Interviewer: What surface of the target does this antibody cover? The target is the ribosomal processing cysteine protease Prp from Oscillospiraceae, possibly one domain of it.
Target sequence: MKLNAVFEQQDGLYVSAAVSGHAEYESGSEEGMILCAAVSSAMQLTCNTLTECFGAAVSIIENPASDAQNLLSFRLDSPDSVQSELLHGLLIHLQVLAEDYDGMMSVKVRRV
Starting heavy-chain and light-chain variable domains: VH: EVKLQESGGGLVQPGGSLKLSCATSGFDFDDWTMYWVRQTPEKRLEWVAYISQNGGRIYYPDTVKGRFTISRDNAKNTLYLQMSRLKSEDTAMYYCARHRGPRTGFYWGQGTTVTVSS VL: DIVLTQSPSSLSASLGDTITITCHASQNINIYLSWYQQKPGNIPKLLIYKASTLQTGVPSRFSGSGSGTGFTLTISSLQPEDIATYYCQQLNKRPYTFGGGTKLEIK

Predicted complex (target, then binder):
């Protein structure tokens, strides 16, 4: 089991970030719990910065068709370049985390 | 099943160049940091390079920095090592490697031999 | 880079003996040390990870211990197939480095 982070781009702008799955795999390891907490914190920080500092309108992404849990996931209702760069920063952060936890998290960008 | 298969080794003169490839299968290649490790004739294991999942972060020891270039093609599930200005001390078996999981060690390829000799 | 120092560099022992190989890390690596066996002509084979966890399929006569900077691989009841070079590897911090190896021969 691993975390799956997916960022969507539309017209050159990042528009959403979603994370699903489980990082706690074998034995209930400390690494899995730490990764899950770190990713959740990063998602929360980015979402709060968007809404509370930049006044962005966001919608929460639900995962109704999957057995995998969603971590906090969200979409920009009206993306602009500043909001897109905040998602880009989140993307970079999750990519660095994935390097420290190889095999436990996948980070992908998808054009929509 | 995780498979790593190196190729492109051979005999080369000092100052020459060689490009190694590692074809992979049995896993989602773009989810993994990839490594080149070499084993010298004296049987020492030395890291040679590693490259992040998307290719954005690349690392070398001083002994090869500026001479070797690691790269990856995620569409082809293939890792590369371009070696230039080769020296006799670069003679080794070159392994492609990937993590087995968090902090558990490597899966190793079969290796490809590079011999740098006049 | 984290330096791993293995001792001894070579070892000769009799069938049925118990032997130990040590690996010293230049800084704290927690329990994130793995041991490999490499037989002549073969690729390295993982024996032990996270200091003491036996890889699936590895005989129980292999065991590992240690934490921090000092680690030990123990092989009991030596068998002819144990002729190999043994390496430690740290996986605490990239770059993941290797010990110098211990060549085991059986008299």
């Amino acid at each position: 089991m691993k975390l799956n982070a997916v960022f969507e781009q539309q017209d050159g702008l990042y528009v959403s970030a979603a994370v699903s799955g489980h990082a706690e795999y074998e034995s209930g390891s400390e690494e899995g719990m730490i990764l899950c907490a770190a990713v959740s914190s990063a998602m929360q920080l980015t979402c709060n910065t968007l809404t509370e500092c930049f006044g962005a309108a966001v919608s929460i992404i639900e995962n109704p068709a999957s057995d995998a849990q969603n971590l906090l996931s969200f979409r920009l209702d009206s993306p602009d370049s500043v909001q897109s760069e905040l998602l880009h920063g989140l993307l970079i952060h999750l990519q660095v985390l994935a390097e420290d936890y190889d095999g436990m998290m996948s980070v992908k960008v998808r054009r929509v | 099943e995780v498979k790593l298969q190196e190729s492109g080794g051979g005999l080369v003169q000092p100052g020459g160049s060689l490009k190694l490839s590692c074809a992979t299968s049995g896993f989602d290649f773009d989810d993994w940091t990839m490594y080149w490790v070499r084993q010298t004739p004296e049987k020492r294991l030395e890291w040679v390079a590693y490259i992040s999942q998307n290719g954005g972060r690349i690392y070398y020891p001083d002994t090869v920095k500026g001479r070797f270039t690691i790269s990856r093609d995620n569409a082809k599930n293939t890792l590369y090592l371009q070696m230039s200005r080769l020296k006799s001390e670069d003679t080794a078996m070159y392994y492609c490697a990937r993590h087995r999981g968090p902090r558990t060690g490597f899966y190793w390829g079969q290796g490809t031999t590079v011999t740098v000799s006049s | 880079d984290i330096v791993l120092t293995q001792s001894p560099s070579s070892l000769s022992a009799s069938l049925g003996d118990t032997i130990t190989i040590t690996c010293h890390a230049s800084q704290n690596i927690n329990i994130y040390l793995s041991w490999y066996q490499q037989k002549p002509g073969n690729i390295p084979k993982l024996l032990i990870y996270k200091a003491s966890t036996l890889q699936t399929g590895v005989p129980s006569r292999f065991s590992g211990s240690g934490s921090g900077t000092g680690f030990t691989l123990t092989i009991s009841s030596l068998q002819p197939e144990d002729i190999a070079t043994y390496y430690c590897q740290q996986l605490n911090k990239r770059p993941y480095t290797f010990g110098g190896g211990t060549k085991l021969e059986i008299k």

Designer: It covers an exposed strand, the loop leading into it, and the edge of neighbouring helices. The surface has two characters. Target Glu26, Glu31, Glu99 and Asp102 make one side acidic; target Lys2 and Lys108 make the other basic. At the start, heavy-chain Asp30 and Asp31 pair with the lysines, while heavy-chain Arg57 and light-chain Arg94 face the acids. Every structure and every binding effect here is computed, not measured. Numbering runs sequentially along each chain.

Interviewer: The first mutant carries heavy-chain Pro102Ile, in CDR-H3, and light-chain Arg94Lys, in CDR-L3. Pro102 packs against target Met104; Arg94 bridges target Asp100 and Asp102 and hydrogen-bonds to the backbone of Glu99. Categorise the pair: affinity-enhancing, affinity-reducing, or affinity-neutral?

Designer: Predicted affinity-neutral, so the starting design remains the running best. Ile102 also reaches target Glu31 and Tyr101, and Lys94 keeps the Asp102 bridge but loses Asp100. Lysine preserves the positive charge, which may be why little changes.

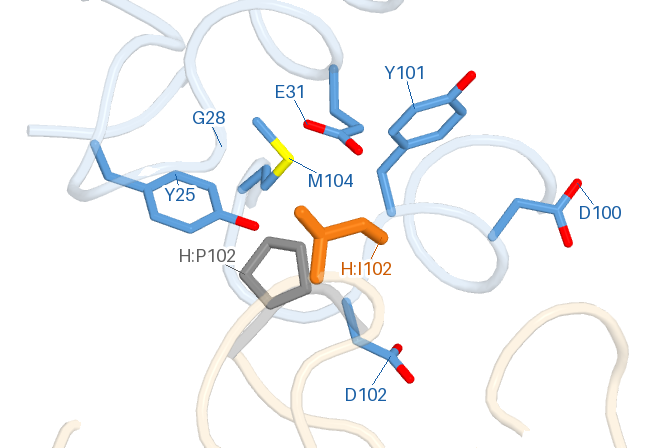
Heavy-chain Pro102Ile near target Glu31, Tyr101 and Met104, with the old side chain gray, the new one orange and target residues blue. Dashes in these pictures mark polar contacts in a single prediction; the text goes by what most predictions agree on, which may be fewer bonds.

Interviewer: Next is heavy-chain Arg103Val, also in CDR-H3. Arg103 has no steady target contact. Is this mutant predicted to be worse at binding than the running best?

Designer: Yes, far worse, and it is dropped. The model finds no reliable placement for Val103, so there are no new contacts to read. The mutation removes a positive charge near an acidic surface, a possible but unproven reason.

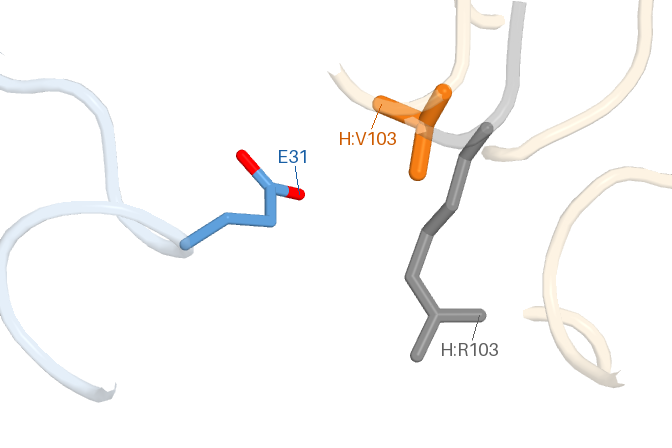
Heavy-chain Arg103Val, with target Glu31.

Interviewer: Now heavy-chain Tyr35Thr, at the end of CDR-H1, with Asn54His in CDR-H2. Tyr35 makes no steady contact; Asn54 only grazes target Gln95. Would the binder be expected to bind better or worse?

Designer: Better, by prediction, and this becomes the running best. Thr35 still touches nothing on the target, and His54 lies loosely by target Val107. Nearby, heavy-chain Thr33 now packs against target Glu99 and Asp102, and Tyr50 hydrogen-bonds to Glu99. Those gains may explain the result, but the two mutations can't be separated.

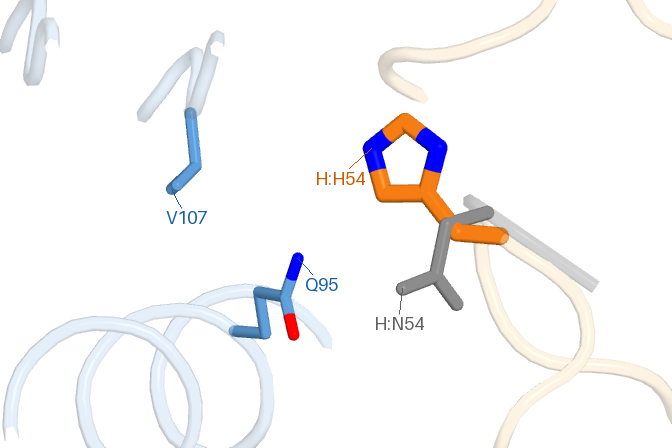
Heavy-chain Asn54His, with target Gln95 and Val107.

Interviewer: Heavy-chain Asp31Ser and His99Leu come together. Asp31, in CDR-H1, bridges target Lys2 and both hydrogen-bonds to and packs on Ser106; His99, in CDR-H3, packs on Asp102. Would you expect the pair to loosen the binder's hold?

Designer: Yes, it is predicted to loosen, and the running best stays. Ser31 keeps only a hydrogen bond to Lys2, while Leu99 still packs on Asp102. The Tyr50 bond to Glu99 also disappears. Losing a negative charge beside Lys2 plausibly contributes, though the pair leaves the shares unclear.

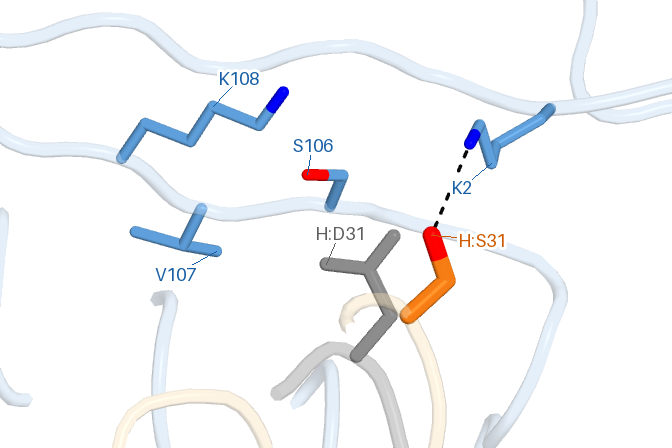
Heavy-chain Asp31Ser, with target Lys2, Ser106, Val107 and Lys108.

Interviewer: Take heavy-chain His99Leu alone, replacing the same packing on target Asp102. Would predicted binding suffer?

Designer: Yes, and the running best is unchanged. Leu99 makes only slight contact with Asp102, and the Tyr50 bond to Glu99 goes. Leucine is less polar than histidine, perhaps a poorer neighbour for an acid in this arrangement.

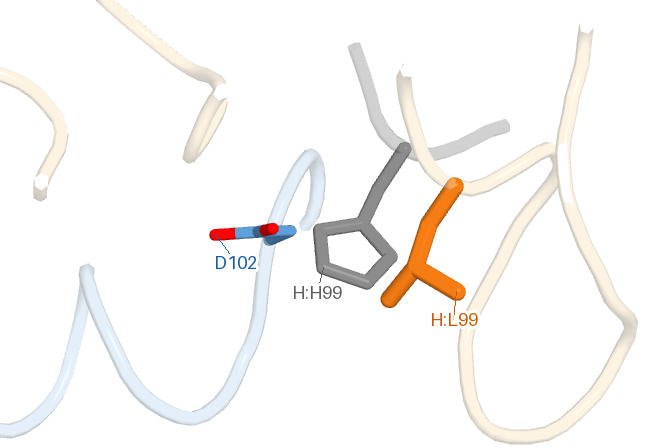
Heavy-chain His99Leu, with target Asp102.

Interviewer: The next mutant combines heavy-chain Tyr50Glu, Gln53Lys and Arg103Asp. Tyr50 and Gln53 are in CDR-H2: Tyr50 hydrogen-bonds to target Glu99, and Gln53 to Asp102 and the backbone of Ala98. Arg103 still has no steady contact. Categorise it: enhancing, reducing or neutral?

Designer: Affinity-reducing by prediction, and by a large margin; it goes no further. None of the new side chains has a trustworthy placement. Glu50 and Asp103 add negative charge near an acidic surface, so repulsion is a fair inference, but no single mutation can be blamed.

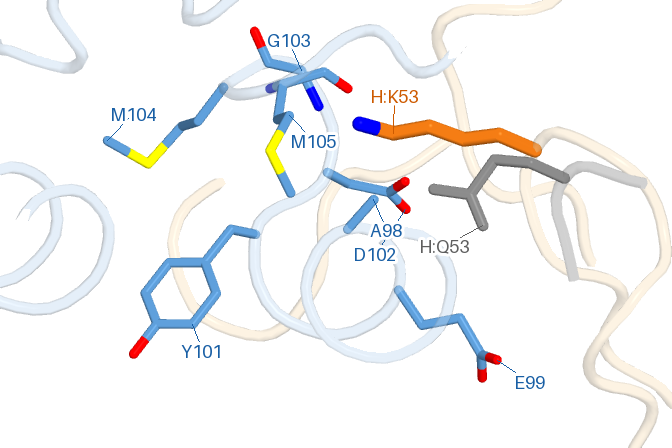
Heavy-chain Gln53Lys laid onto the earlier design's pose, with target Ala98, Glu99, Asp102 and Met105 among the residues drawn.

Interviewer: Now heavy-chain Asp31Ser by itself, where Asp31 bridges target Lys2 and contacts Ser106. Is it predicted to bind worse than the running best?

Designer: Yes, it is worse, and Asp31 stays. Ser31 retains a hydrogen bond to Lys2 but loses the bridge and the Ser106 contacts. An uncharged side chain probably holds a lysine less firmly here.

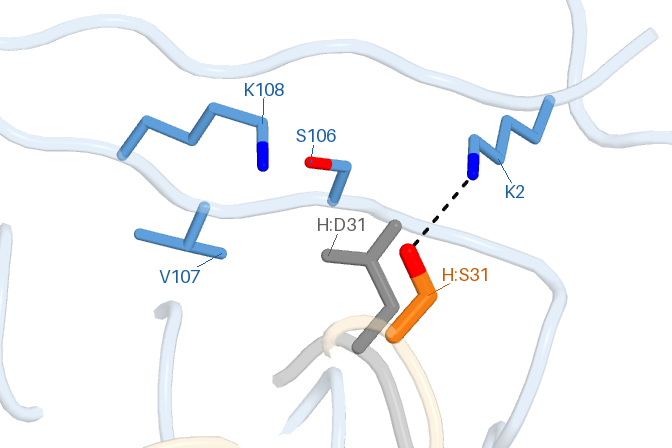
Heavy-chain Asp31Ser as a single mutation, with target Lys2, Ser106 and Lys108 among the residues drawn.

Interviewer: Heavy-chain Ile58Lys is in CDR-H2, where Ile58 has no steady target contact. Would the binder be expected to bind better or worse?

Designer: Better, in the predictions, and Lys58 joins the running best. Lys58 has no steady contact either, and Arg57 even loses its packing on target Glu99. The contacts don't explain the gain; a positive charge facing an acidic region at longer range is only a possibility.

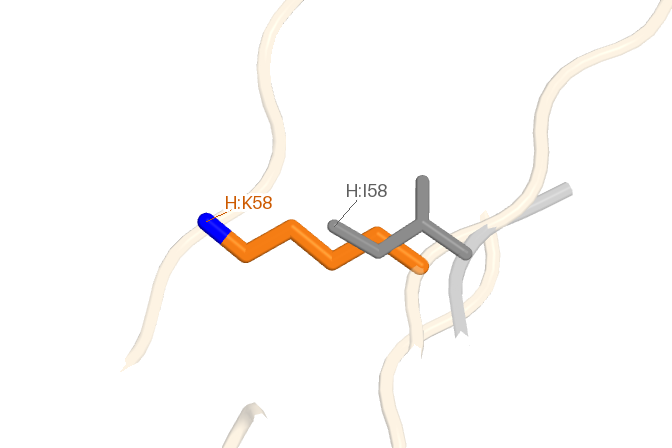
Heavy-chain Ile58Lys, with no target residue close enough to be drawn.

Interviewer: Heavy-chain Asp31Glu is paired with Arg57Asn. Asp31 bridges target Lys2 and contacts Ser106; Arg57 bridges Glu99 and packs on Val96. Would you expect the hold to loosen?

Designer: Yes, it is predicted to loosen greatly, so the running best stands. Glu31 keeps the Lys2 bridge, but Asn57 has only a hydrogen bond to Glu99. Losing the positive charge opposite Glu99 is a likely contributor, though the mutations aren't isolated.

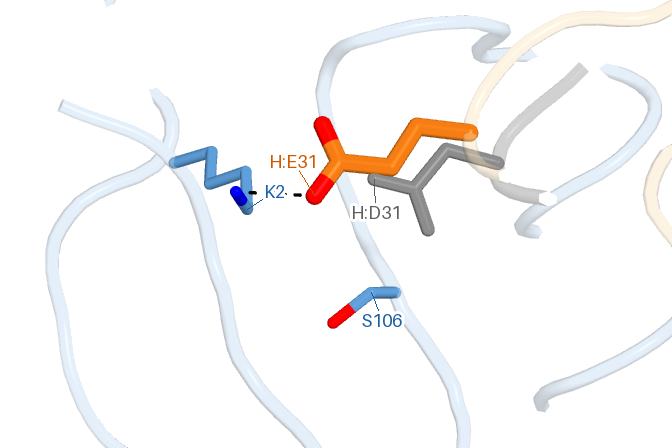
Heavy-chain Asp31Glu, with target Lys2 and Ser106.

Interviewer: Next come heavy-chain Asp30Glu, His54Asn and His99Leu. Asp30, in CDR-H1, bridges target Lys108; His54 hydrogen-bonds to the backbone of Val107; His99 packs on Asp102. Would predicted binding suffer?

Designer: Yes, it would, and the running best is kept. Glu30 preserves the Lys108 bridge and Leu99 the Asp102 packing, but Asn54 merely skims Gln95. Heavy-chain Asp28 also loses a bridge to Lys2. Those losses may matter, but the three mutations can't be ranked.

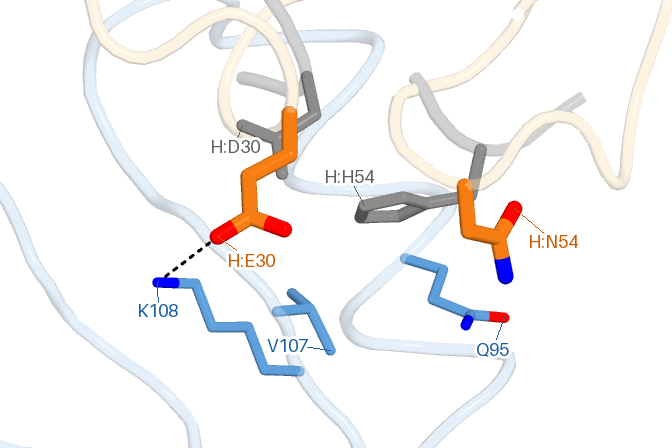
Heavy-chain Asp30Glu and His54Asn, with target Gln95, Val107 and Lys108.

Interviewer: Heavy-chain Asp31Ser and His99Leu return together, now with Lys58 in the background. Asp31 again bridges target Lys2 and contacts Ser106, and His99 packs on Asp102. Categorise the pair: enhancing, reducing or neutral?

Designer: Affinity-enhancing by prediction, and it becomes the running best. The binder settles into a shifted pose. Ser31's backbone hydrogen-bonds to Lys2, Trp32 packs on Lys2, and Asp28 switches its bridge to Lys108. Leu99 still packs on Asp102. The new contacts may compensate for losing Asp31's charge; why the pair fares differently from before isn't settled.

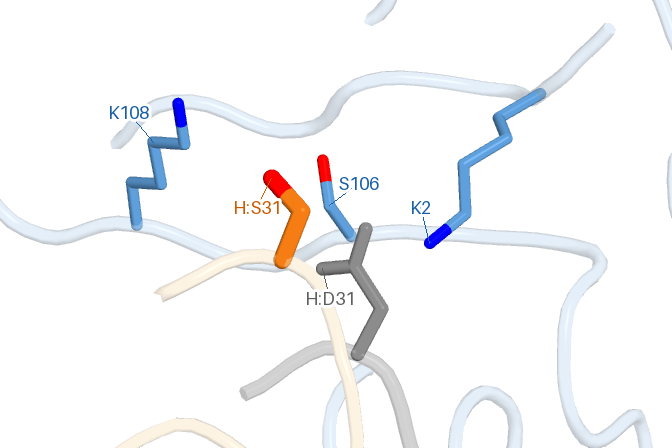
Heavy-chain Asp31Ser on the Lys58 background, with target Lys2, Ser106 and Lys108.

Interviewer: Now heavy-chain His54Asn and Arg57Lys with light-chain Tyr32His, in CDR-L1. His54 hydrogen-bonds to the backbone of target Val107 and packs on Lys108, Arg57 bridges Glu99, and Tyr32 barely meets Glu31. Is this mutant predicted to be worse than the running best?

Designer: No, it is better, and all three mutations carry forward. Lys57 keeps the Glu99 bridge, Asn54 sits loosely by Gln95, and light-chain His32 has no steady contact. Lysine preserves the useful charge, but the contacts don't show where the gain comes from.

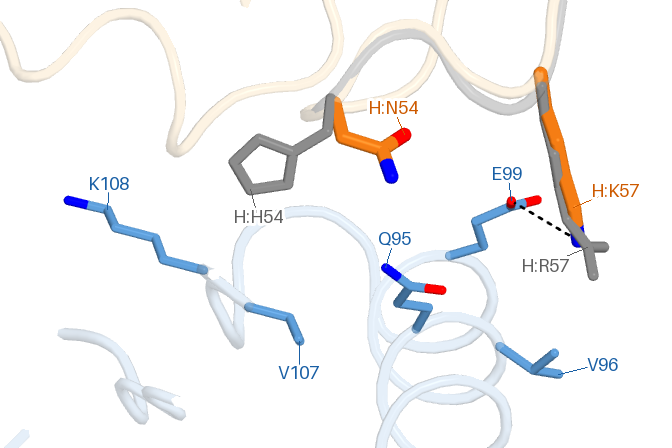
Heavy-chain Arg57Lys and His54Asn, with target Gln95, Glu99, Val107 and Lys108 among the residues drawn.

Interviewer: Heavy-chain Ser31Asp joins Gln53Asp. Ser31 hydrogen-bonds to target Lys108 and, through its backbone, to Lys2; Gln53 hydrogen-bonds to the backbones of Met105 and Val107. Better or worse binding, by prediction?

Designer: Far worse, so the mutant is set aside. Asp31 and Asp53 both bridge Lys108, yet the bridges from Asp28 and Asp30 vanish, as do Gln53's backbone bonds. The acids may be competing for one lysine.

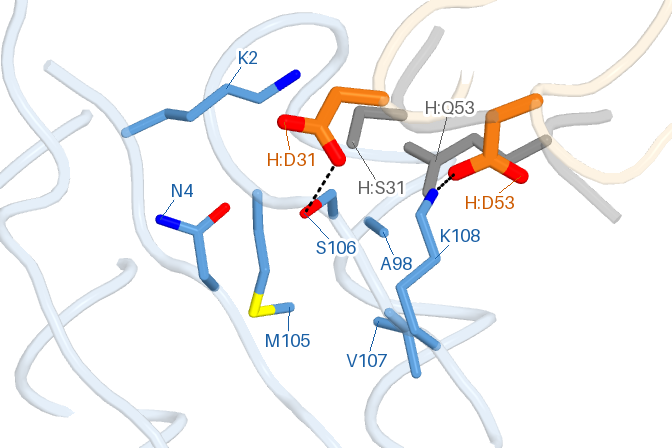
Heavy-chain Ser31Asp and Gln53Asp, with target Lys2, Met105, Val107 and Lys108 among the residues drawn.

Interviewer: Heavy-chain Ser31His and Ser52Lys come with light-chain Arg94His. Ser31 has the same bonds to target Lys2 and Lys108, Ser52 in CDR-H2 has no steady contact, and Arg94 bridges Asp102. Would you expect a looser hold?

Designer: Yes, much looser by prediction, and the running best holds its place. Lys52 gains a bridge to Asp102 and contacts with Glu99, but His94 touches nothing steadily. The pose shifts, and Asp28 and Asp30 lose Lys108. Those lost charge pairs plausibly outweigh Lys52's gains.

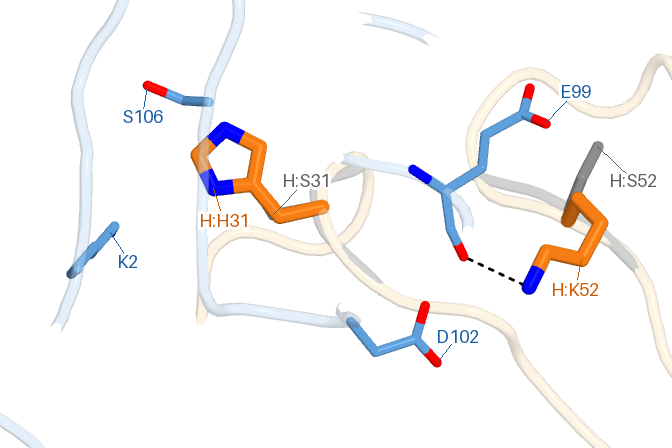
Heavy-chain Ser31His and Ser52Lys, the old binder laid onto the new pose, with target Lys2, Glu99, Asp102 and Ser106.

Interviewer: Heavy-chain Gln53Asp is now paired with Leu99Pro. Gln53 hydrogen-bonds to the backbones of target Met105 and Val107; Leu99 packs on Asp102. Would predicted binding suffer?

Designer: Yes, severely, and neither mutation is kept. The model can't place either new side chain dependably. Aspartate is shorter than glutamine and may not replace its bonds, but the pair hides each one's share.

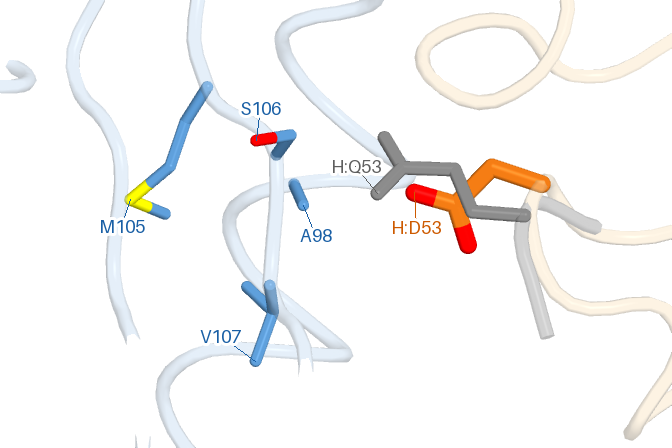
Heavy-chain Gln53Asp, with target Ala98, Met105, Ser106 and Val107.

Interviewer: Heavy-chain Asp30Ser removes the residue bridging target Lys108. Enhancing, reducing or neutral?

Designer: Affinity-neutral, as predicted, so the running best keeps Asp30. Ser30 scarcely reaches Lys108. Asp28 also bridges that lysine in the running best, so Asp30's charge may be partly redundant.

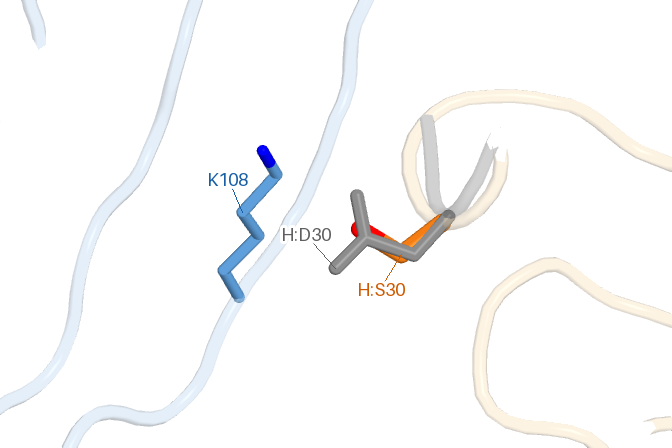
Heavy-chain Asp30Ser, with target Lys108.

Interviewer: Heavy-chain Ser31Asp comes with Lys57Arg. Ser31 bonds to target Lys2 and Lys108; Lys57 bridges Glu99. Is the mutant predicted to be worse than the running best?

Designer: Yes, it is worse, and the running best remains. Asp31 gains a Lys108 bridge and Ser106 contacts, while Arg57 keeps its bridge and packs on Glu99. Trp32 loses its packing on Lys2, but the contacts offer no clear explanation.

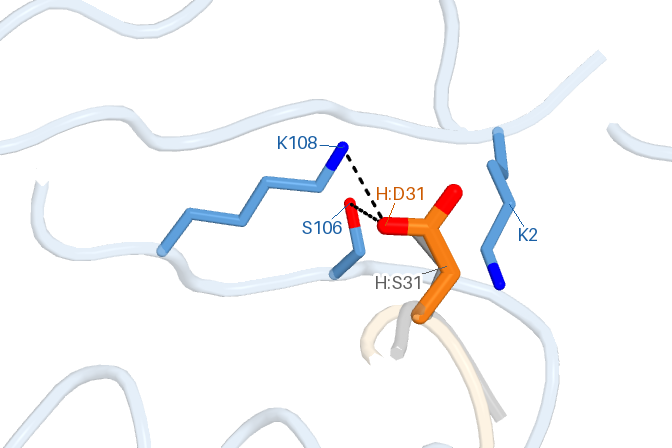
Heavy-chain Ser31Asp, with target Lys2, Ser106 and Lys108.

Interviewer: Heavy-chain Ser31Arg, Leu99Phe and Arg103Phe form the next mutant. Ser31 bonds to target Lys2 and Lys108, Leu99 packs on Asp102, and Arg103 now bridges Glu31. Better or worse, by prediction?

Designer: Far worse, and it is not adopted. No new side chain has a dependable placement. Arg31 would bring positive charge towards two lysines, and Phe103 can't replace a charge pair with Glu31; either could contribute.

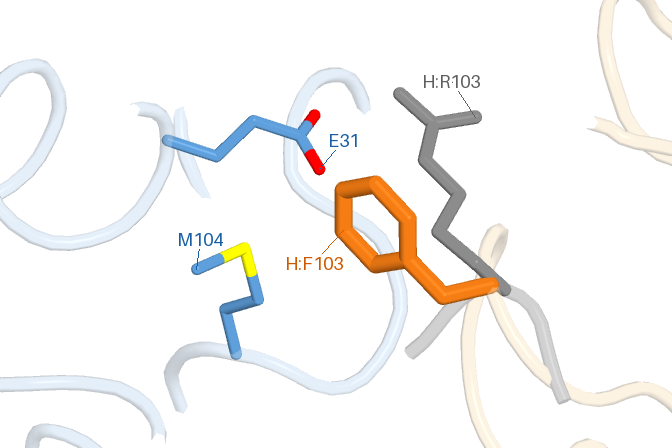
Heavy-chain Arg103Phe laid onto the earlier design's pose, with target Glu31 and Met104.

Interviewer: Which design stands as the overall best, and how does it differ from the start?

Designer: The mutant that brought in Lys57 and light-chain His32. It carries heavy-chain Asp31Ser, Tyr35Thr, Arg57Lys, Ile58Lys and His99Leu, plus light-chain Tyr32His; heavy-chain position 54 is back to its original asparagine. It is predicted to bind far better than the start, with a confidently modelled interface.
Final heavy-chain and light-chain variable domains: VH: EVKLQESGGGLVQPGGSLKLSCATSGFDFDSWTMTWVRQTPEKRLEWVAYISQNGGKKYYPDTVKGRFTISRDNAKNTLYLQMSRLKSEDTAMYYCARLRGPRTGFYWGQGTTVTVSS VL: DIVLTQSPSSLSASLGDTITITCHASQNINIHLSWYQQKPGNIPKLLIYKASTLQTGVPSRFSGSGSGTGFTLTISSLQPEDIATYYCQQLNKRPYTFGGGTKLEIK

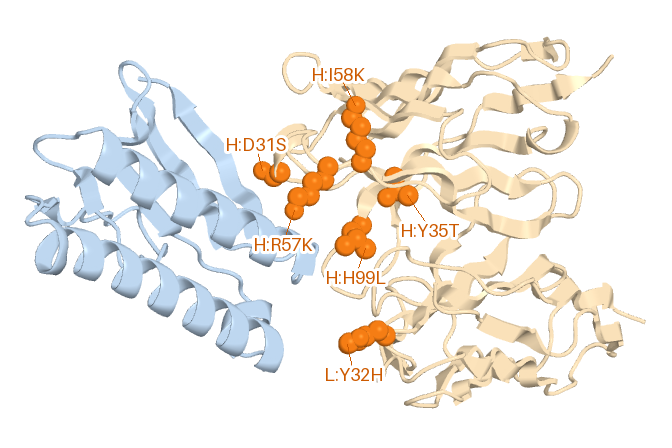
The whole final complex, with the target pale blue, the binder pale orange, and side chains that differ from the start shown as orange spheres.

Interviewer: What does this target want from a binder?

Designer: The predictions favor matching charge to each side. Towards target Glu31, Glu99 and Asp102, they favor positive side chains: heavy-chain Arg103, Lys57 and light-chain Arg94. Arg103 has the clearest support, since Val103 alone is far worse. Lysine or arginine at 57 keeps the Glu99 bridge, whereas asparagine appears only in a much weaker pair. Lys58 helps on its own, without a contact to explain it.

Towards target Lys2 and Lys108, acids at heavy-chain 28 and 30 fit, though Asp30 alone is dispensable. Position 31 depends on context: aspartate suits the earlier pose, serine the later one, and more charge there isn't automatically better. Leu99 likewise loses alone early on but belongs to the final design.

Gln53 is worth keeping for its bonds to the target's backbone; lysine and aspartate there occur only in far weaker combinations, so the warning is strong but not isolated. Avoid putting acids against the acidic side, stripping the charge from Arg103, or counting contacts as proof of better binding.